# A nanobody against an AMP-binding enzyme C-terminal domain

The surface this binder covers is made of parts of two helices and the loops beside them, with nonpolar side chains lying among polar and charged ones. It belongs to an AMP-binding enzyme C-terminal domain-containing protein from Actinomycetota, and the binder is a 113-residue nanobody.

Target sequence: MTITGRLTAVIIRGGENISIAEVEGVLERHPAVRHAVVIGYPDDRLGERVAAVVVAPSDFDLTACRQWFADQAVARFKTPEHVVRVDAIPTLAAGKPDRAALARLLSDSLG

Starting binder: DVQLVESGGGLVQPGGSLRLSCAASESIVSKFSMAWYRQGPGEQRELVAVIYKNGRTLYADSVKGRFTISRDNAKNMVYLLMSNLRPEDTAVYYCNRGRPEPWGQGTQVTVSS

Backbone model:
């Protein structure tokens, strides 16, 4: 069992280490983003890719996300490649993010 | 320090229109994403609209189709054209270039029959 938590977690994309906390911070600075959860998902070529589940208006999509990261001068390899917009982050009892629900949301959106 | 001054608010009937203006003290409107926010009595400040550096826009669901954000880079101005106003749009409106920037005084919009 890993106890590193989200603050130390990374996504490894094509050999590049991407801090989950850094990407979530960039997203949460966006005027329209109330909350963001960043998740790595498998990719046959790169190992992992970056996805974001965001609480934001319905118009917030991948294009909006890419433009924001460019405006913030963040390196392109750290920019989410998939975005799922939700009204609220799924939570378990006691308010913790429901990782199974998030994985299902992401799988449904990718598929 | 960049100062952002909001203006153009007022009292308007439901269904009416207003155009808000935001004057920046420096040439920043083309260099940053710009946004309008609003805060009603006893409410949290909420996003209204964003205009990105490349001119793309994003709107809160509650105002989509009724409000238009725009900018004039030469005049260093940001605008919010509000149409088909509703009582729920009553708020102080603020212009900002993103968190955690200081807020201006804002401009009051009151929609009342």
């Amino acid at each position: 069992m890993t106890i590193t938590g989200r603050l130390t977690a990374v996504i490894i994309r094509g050999g590049e280490n991407i801090s989950i906390a850094e990407v979530e911070g960039v997203l949460e600075r966006h005027p329209a983003v109330r909350h963001a959860v960043v998740i790595g998902y498998p990719d046959d070529r790169l190992g992992e890719r970056v996805a974001a589940v965001v609480v934001a208006p319905s118009d917030f999509d991948l294009t909006a996300c890419r433009q924001w990261f460019a405006d913030q001068a963040v390196a392109r390899f750290k920019t989410p490649e998939h975005v799922v917009r939700v009204d609220a982050i799924p939570t378990l009892a006691a308010g913790k993010p429901d990782r199974a629900a998030l994985a299902r949301l992401l799988s449904d959106s990718l598929g | 320090d960049v100062q952002l001054v909001e203006s153009g608010g007022g009292l308007v009937q439901p269904g009416g229109s207003l155009r808000l203006s935001c004057a920046a003290s420096e040439s920043i409107v083309s260099k940053f994403s710009m946004a309008w926010y609003r805060q009603g009595p006893g409410e949290q400040r909420e996003l209204v609209a964003v205009i990105y550096k490349n001119g793309r826009t994003l709107y809160a669901d509650s105002v989509k189709g009724r409000f238009t954000i725009s900018r004039d880079n030469a005049k260093n101005m940001v605008y919010l054209l509000m149409s088909n106003l509703r009582p729920e749009d009553t708020a102080v409106y603020y212009c900002n270039r993103g968190r955690p920037e200081p807020w201006g005084q804002g401009t009051q919009v009151t929609v009342s029959s």

Every structure and every change in binding described here is a computed prediction, and none is measured. Each round edits the template, meaning the best design so far. Residues are the binder's unless marked as the target's, and numbering runs sequentially along each chain, without an antibody scheme.

## CDR2 and its neighbors

Round 1. Does S33R + Y59F hurt binding?

Result: Yes, it is predicted to hurt badly. In CDR1, S33 hydrogen-bonds to target D71, while Y59 in CDR2 only grazes target P57 and D59. The variant cannot be placed reliably on the target. Arginine complements aspartate in charge but may be too long here, though its effect cannot be separated from that of Y59F.

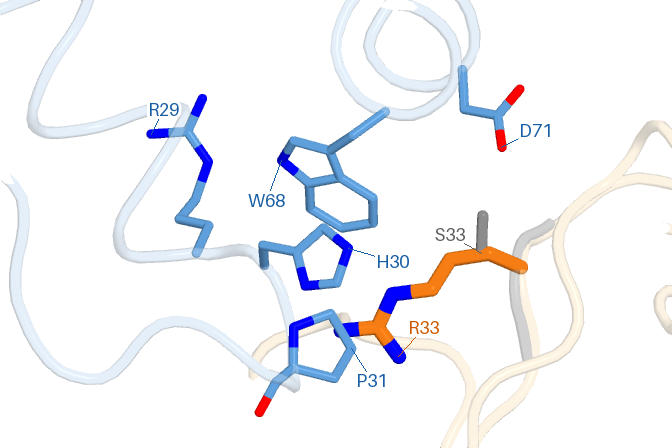
S33R laid onto the template's pose near target P31, W68 and D71, with the old side chain gray, the new one orange and target residues blue. Dashes in these pictures mark polar contacts in a single prediction; the description keeps to bonds found in a majority of the models.

Round 2. Relative to the template, would L58F + R99E be expected to raise or lower binding?

Result: Lower it, most likely by a lot. L58 in CDR2 rests against target D59 and F60, and R99 in CDR3 brushes target R29. No dependable complex emerges. A rigid ring may fit poorly where leucine sits, and any attraction between glutamate and target R29 fails to rescue the pair.

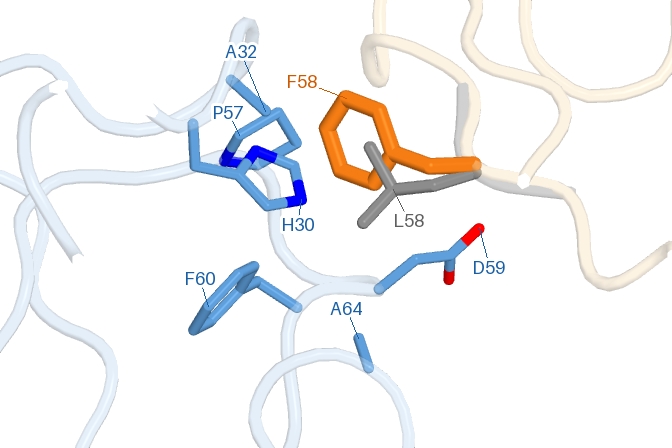
L58F laid onto the template's pose near target P57, D59 and F60.

Round 3. Imagine the template changed only by Y52L + R56T. How would its affinity compare?

Result: Much lower predicted affinity. Y52 in CDR2 hydrogen-bonds to target H30 and lies against target H30, A64, Q67 and W68, whereas R56 hardly reaches target T63. The variant's position is uncertain. Leucine lacks both ring and hydroxyl, making Y52L the likelier cause.

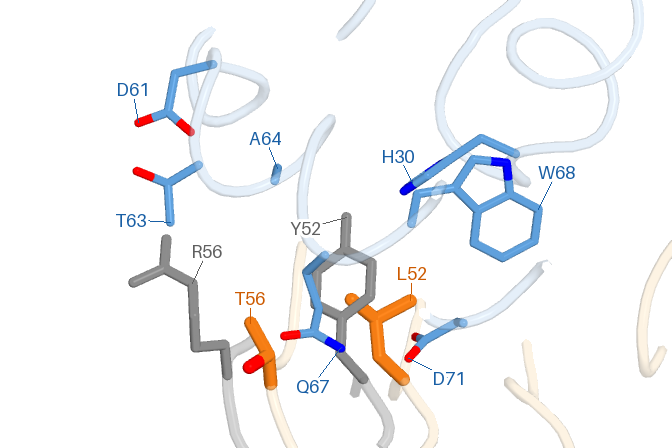
Y52L + R56T with target H30, T63, A64, Q67 and W68.

Round 4. Does the K53S + R99K variant bind more tightly than the template?

Result: Yes, it is predicted to bind more tightly. K53 in CDR2 leans on target D71 and hydrogen-bonds to it through the backbone. Serine keeps that bond and adds side-chain bonds to target Q67 and D71, suggesting that a short polar group suits this helix. K99 has no steady contact, where R99 had only a marginal one. Both edits enter the template.

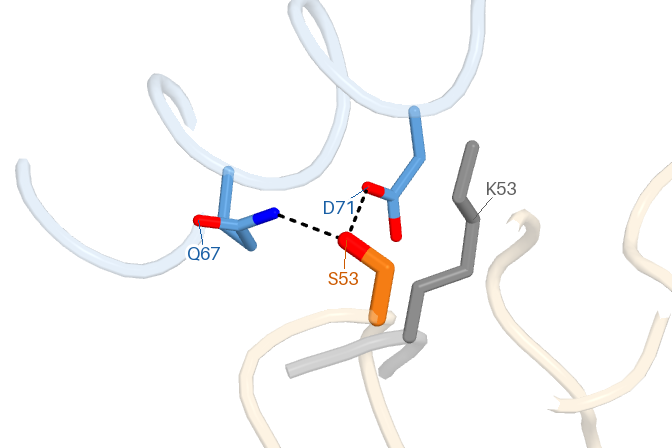
K53S beside target Q67 and D71.

Round 5. Would the binder bind better or worse after S33Q + Y52W?

Result: Far worse, by prediction. In this template, S33 touches target W68 and bonds to target D71 through both backbone and side chain. Y52 also contacts target W68. Enlarging both may crowd that shared surface, but the variant gives no trustworthy arrangement to inspect.

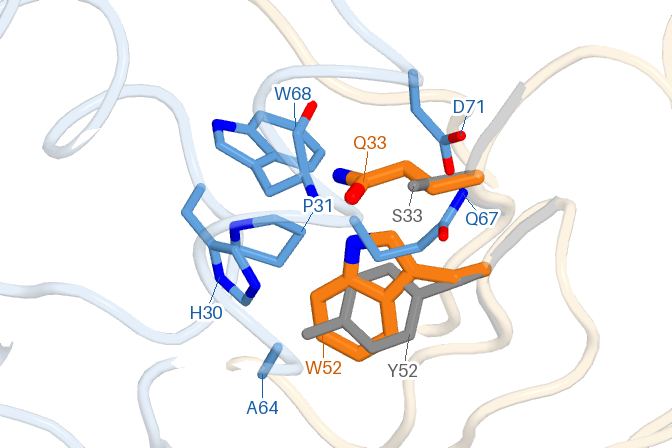
S33Q + Y52W laid onto the template's pose near target H30, W68 and D71.

Round 6. Does Y52F + G98Q hurt binding?

Result: Yes, a large loss is predicted. Phenylalanine keeps the ring of Y52 but lacks the hydroxyl for bonding to target H30. Glutamine adds bulk in CDR3 where G98 skims target R29, P31 and W68. Either could be responsible, and the new contacts are unresolved.

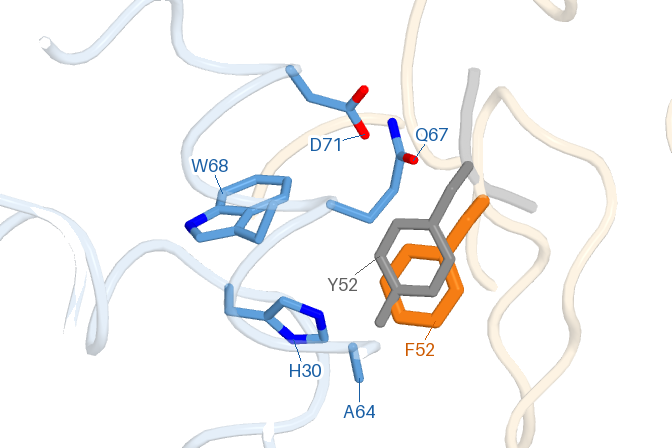
Y52F among target H30, A64, Q67 and W68.

## Over the target's proline

Round 7. Would F32W + A35P be expected to raise or lower binding relative to the template?

Result: Lower it, most likely. Before and after these CDR1 edits, position 32 grazes target D71 and position 35 sits on target P31, so the contacts do not explain the loss. Proline removes a backbone hydrogen-bond donor and might strain the nanobody's own fold.

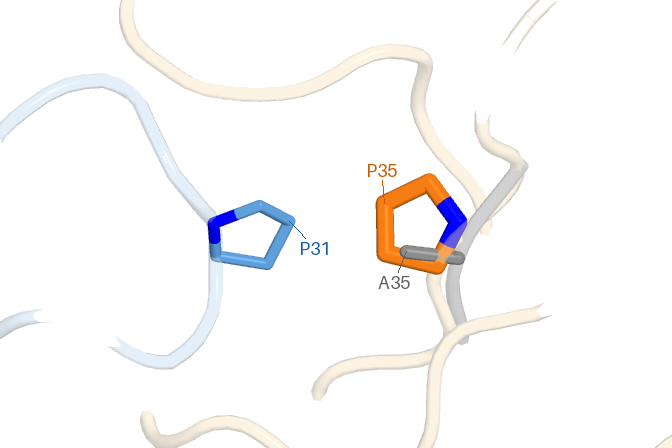
A35P beside target P31.

Round 8. Suppose the template differs only by A35T + Y59G. How would its affinity compare?

Result: Lower, as modelled. T35 still rests on target P31, and G59 remains peripheral, near target P57 and now D59. The contacts again offer little explanation. Branched threonine may fit less comfortably than alanine, or glycine may loosen the end of CDR2.

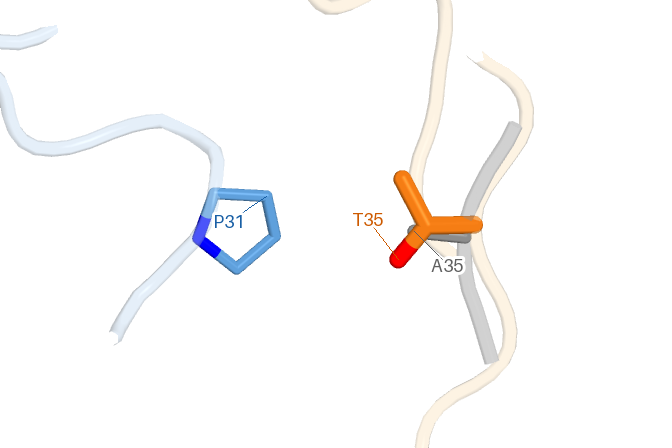
A35T beside target P31.

## Along the target's helix

Round 9. Does the Y52F + R56K variant bind more tightly than the template?

Result: No, much less tightly in the prediction. R56, which lies against target T63 in this template, becomes another positive residue, while position 52 again loses its hydroxyl. No reliable placement is found. A second loss involving Y52F points toward the bond to target H30, without isolating it.

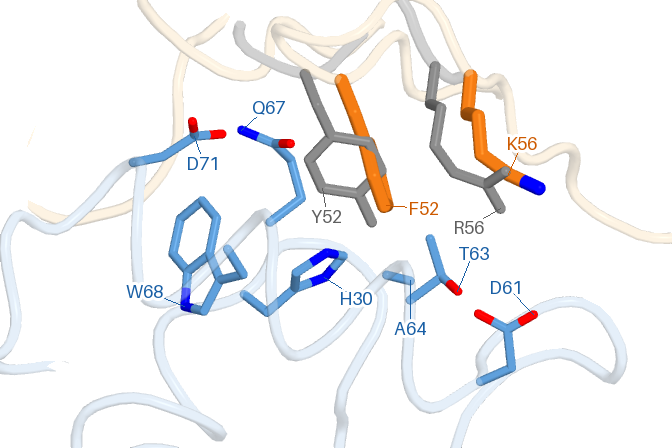
Y52F + R56K with target H30, T63, Q67 and W68.

Round 10. Would binding be better or worse after S53F + G98R?

Result: Much worse, according to the model. Phenylalanine cannot make the side-chain bonds from S53 to target Q67 and D71, and arginine puts a long, positive chain where glycine approaches target R29. Lost bonds, crowding and repulsion are all plausible, with no convincing complex to decide among them.

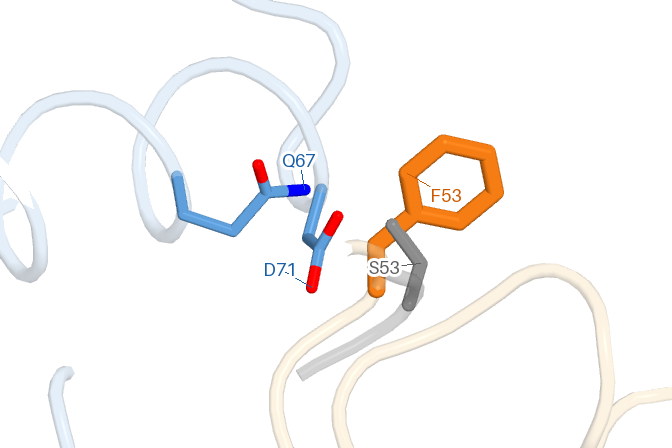
S53F laid onto the template's pose beside target Q67 and D71.

Round 11. Does S33L + N54G hurt binding?

Result: Yes, predicted binding falls sharply. L33 contacts target P31 and W68 but gives up both of serine's bonds to target D71. In CDR2, G54 loses asparagine's bond and packing with target Q67. Elsewhere, Y52 leaves target W68 and S53 loses its backbone bond to target D71, although L58 gains target A32. The added nonpolar contact apparently cannot replace the hold on the helix.

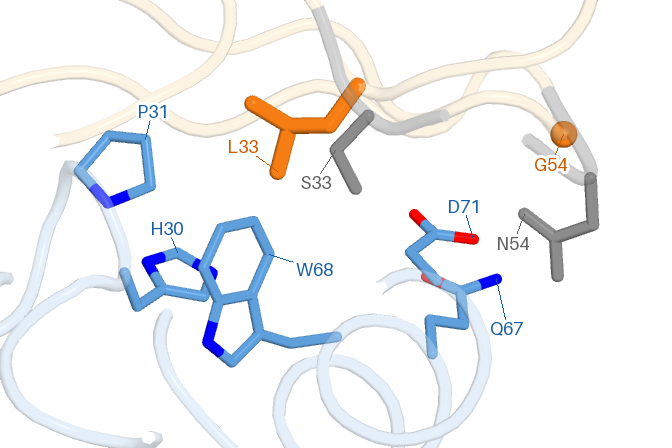
S33L + N54G with target P31, Q67, W68 and D71.

Round 12. Relative to the template, should R56G + P100S raise or lower binding?

Result: Raise it, the prediction says. G56 gives up arginine's packing on target T63 and just brushes target Q67. Position 100 in CDR3 has no steady contact as either residue.

The gains appear next door: K99 now hydrogen-bonds to the backbone of target E28 and H30 and lies along target R29. Meanwhile, S53 and N54 lose their bonds to target Q67. Removing proline may free CDR3 to bring lysine's amino group to the backbone carbonyls, though neither edit is tested alone. Both enter the template.

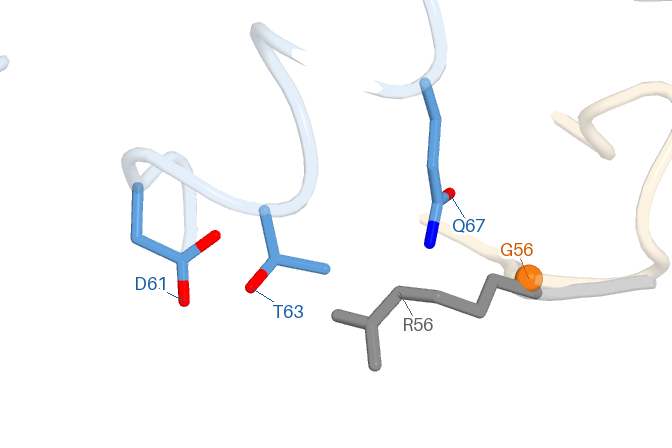
R56G near target D61, T63 and Q67.

Round 13. Imagine this template with only Y52F + S53Y added. How would its affinity compare?

Result: Far lower computed affinity. The pair removes the hydroxyl that Y52 offers target H30 and replaces the small serine bonded to target D71. The variant has no well-defined position. Tyrosine at 53 still carries a hydroxyl, but probably holds it too far out to stand in for serine.

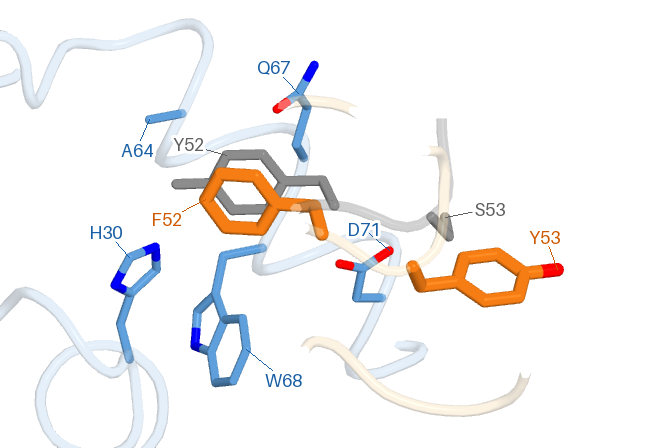
Y52F + S53Y with target H30, Q67, W68 and D71.

## Where the target's loop meets its helix

Round 14. Does the V50F + R97V variant bind more tightly than the template?

Result: No, it is expected to bind far less tightly. V50 in CDR2 covers target P31, and phenylalanine reaches target H30 and W68 as well. In CDR3, V97 loses arginine's faint touch on target W68. Y52 gains a bond to the backbone of target A64, and L58 gains target A32 and P57.

However, S33 loses its packing on target W68 and its backbone bond to target D71. The larger ring may shift the binder, trading well-placed contacts for less useful ones.

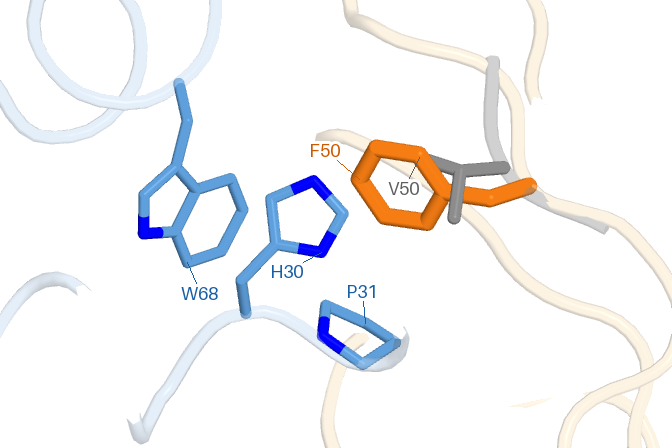
V50F with target H30, P31 and W68.

Round 15. Would the binder bind better or worse after K31R + K99F?

Result: Far worse, as computed. K31 in CDR1 scarcely meets target D71, and arginine preserves its charge. K99 now bonds to the backbone of target E28, H30 and V33 and lies across target R29 and P31. A phenylalanine side chain cannot make those bonds, so K99F is the stronger suspect, although the variant's contacts are uncertain.

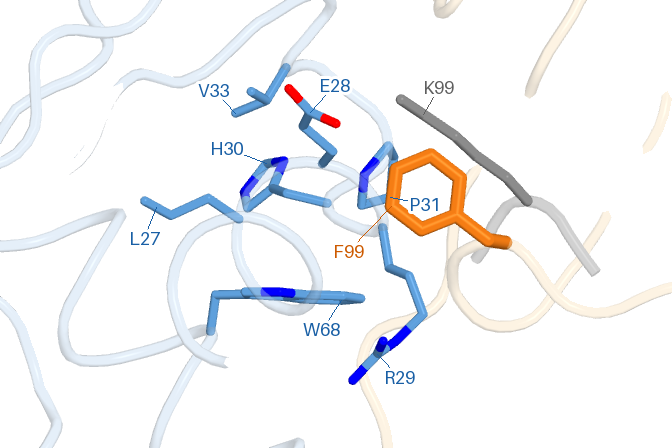
K99F laid onto the template's pose near target E28, R29, H30, P31 and V33.

Round 16. Does Y52F + K99N hurt binding?

Result: Yes, severely in the prediction. Both edited residues hydrogen-bond to target H30 in the template. Phenylalanine lacks the hydroxyl, and asparagine, though polar, is uncharged and probably too short to reach as lysine does. No credible complex is available to apportion the loss.

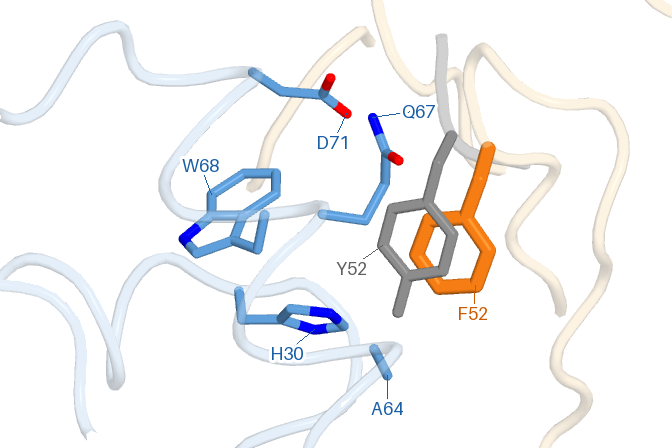
Y52F with target H30, A64, Q67 and W68.

Round 17. Would S33L + K99N be expected to raise or lower binding relative to the template?

Result: Lower it greatly, most likely. Leucine removes the hydroxyl that S33 offers target D71, and asparagine shortens the side chain that reaches the backbone around target H30. The variant cannot be positioned with confidence, perhaps because polar anchors on both helix and loop are weakened.

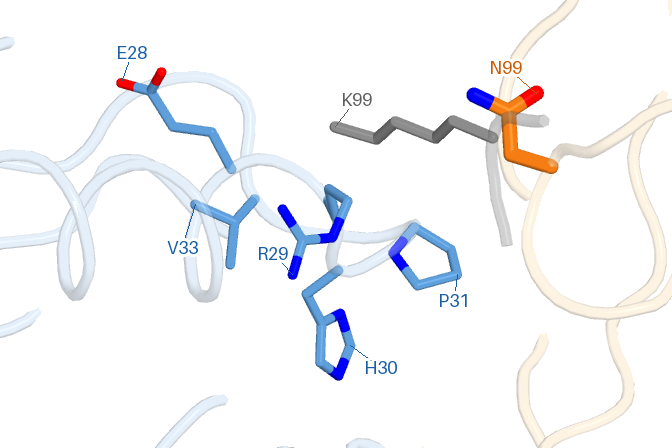
K99N with target E28, R29, H30, P31 and V33.

Round 18. Picture the template altered only by F32W + Y52M. How would its affinity compare?

Result: Much lower predicted affinity. W32 loses phenylalanine's slight contact with target D71. M52 only skims target H30, A64 and Q67, without tyrosine's hydrogen bond or its contact with target W68. N54 regains its bond to target Q67, but S33 and S53 lose their backbone bonds to target D71, and binder D61 stops packing against target P57. This spread suggests that tyrosine helps seat the whole interface.

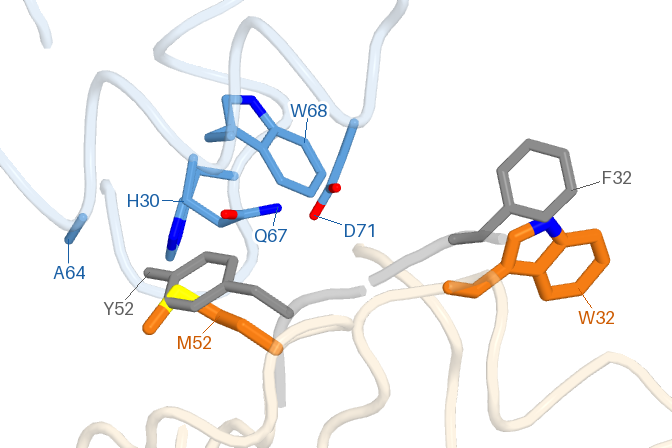
F32W + Y52M with target H30, A64, Q67, W68 and D71.

## The whole interface

The best design is the template from round 12, carrying K53S + R56G + R99K + P100S. It is predicted to bind far better than the starting binder, and its interface is modelled with moderate confidence.

Final binder: DVQLVESGGGLVQPGGSLRLSCAASESIVSKFSMAWYRQGPGEQRELVAVIYSNGGTLYADSVKGRFTISRDNAKNMVYLLMSNLRPEDTAVYYCNRGKSEPWGQGTQVTVSS

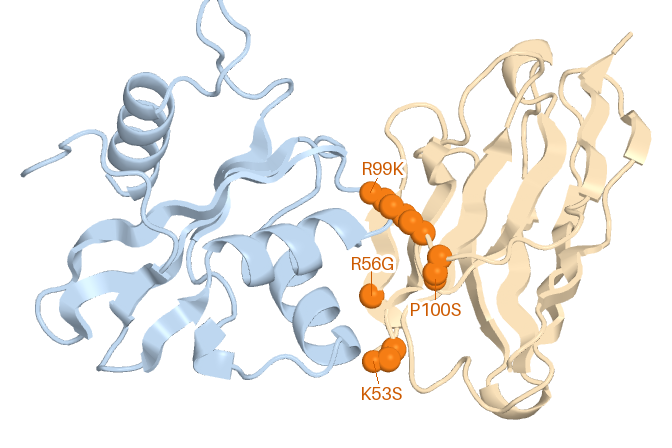
The final complex, with the target pale blue, the binder pale orange and the side chains that differ from the start as orange spheres.

## What this target wants

Because every edit comes in a pair, preferences at single positions are inferences. At the center, the predictions favor tyrosine at 52, with its ring against the target's helix and a hydrogen bond to target H30. Every variant with leucine, tryptophan, methionine or even phenylalanine there fares far worse. They also favor small polar serines at 33 and 53 for target D71, and lysine at 99 for the backbone of target E28, H30 and V33. That lysine engages once G56 and S100 are present.

Around these anchors, A35, V50 and the framework residues Y37 and L47 enclose target P31. N54 rests on target Q67, and L58 on target D59 and F60. The unedited framework residues D61 and K64 add hydrogen bonds to target S58 and a salt bridge to target D59, respectively.

The predictions disfavor pairs that add bulk at 33, 35, 50, 53, 58 or 98, or that replace Y52 or K99. They favor a compact nonpolar fit around target P31 that leaves the hydrogen bonds to target H30 and D71 intact.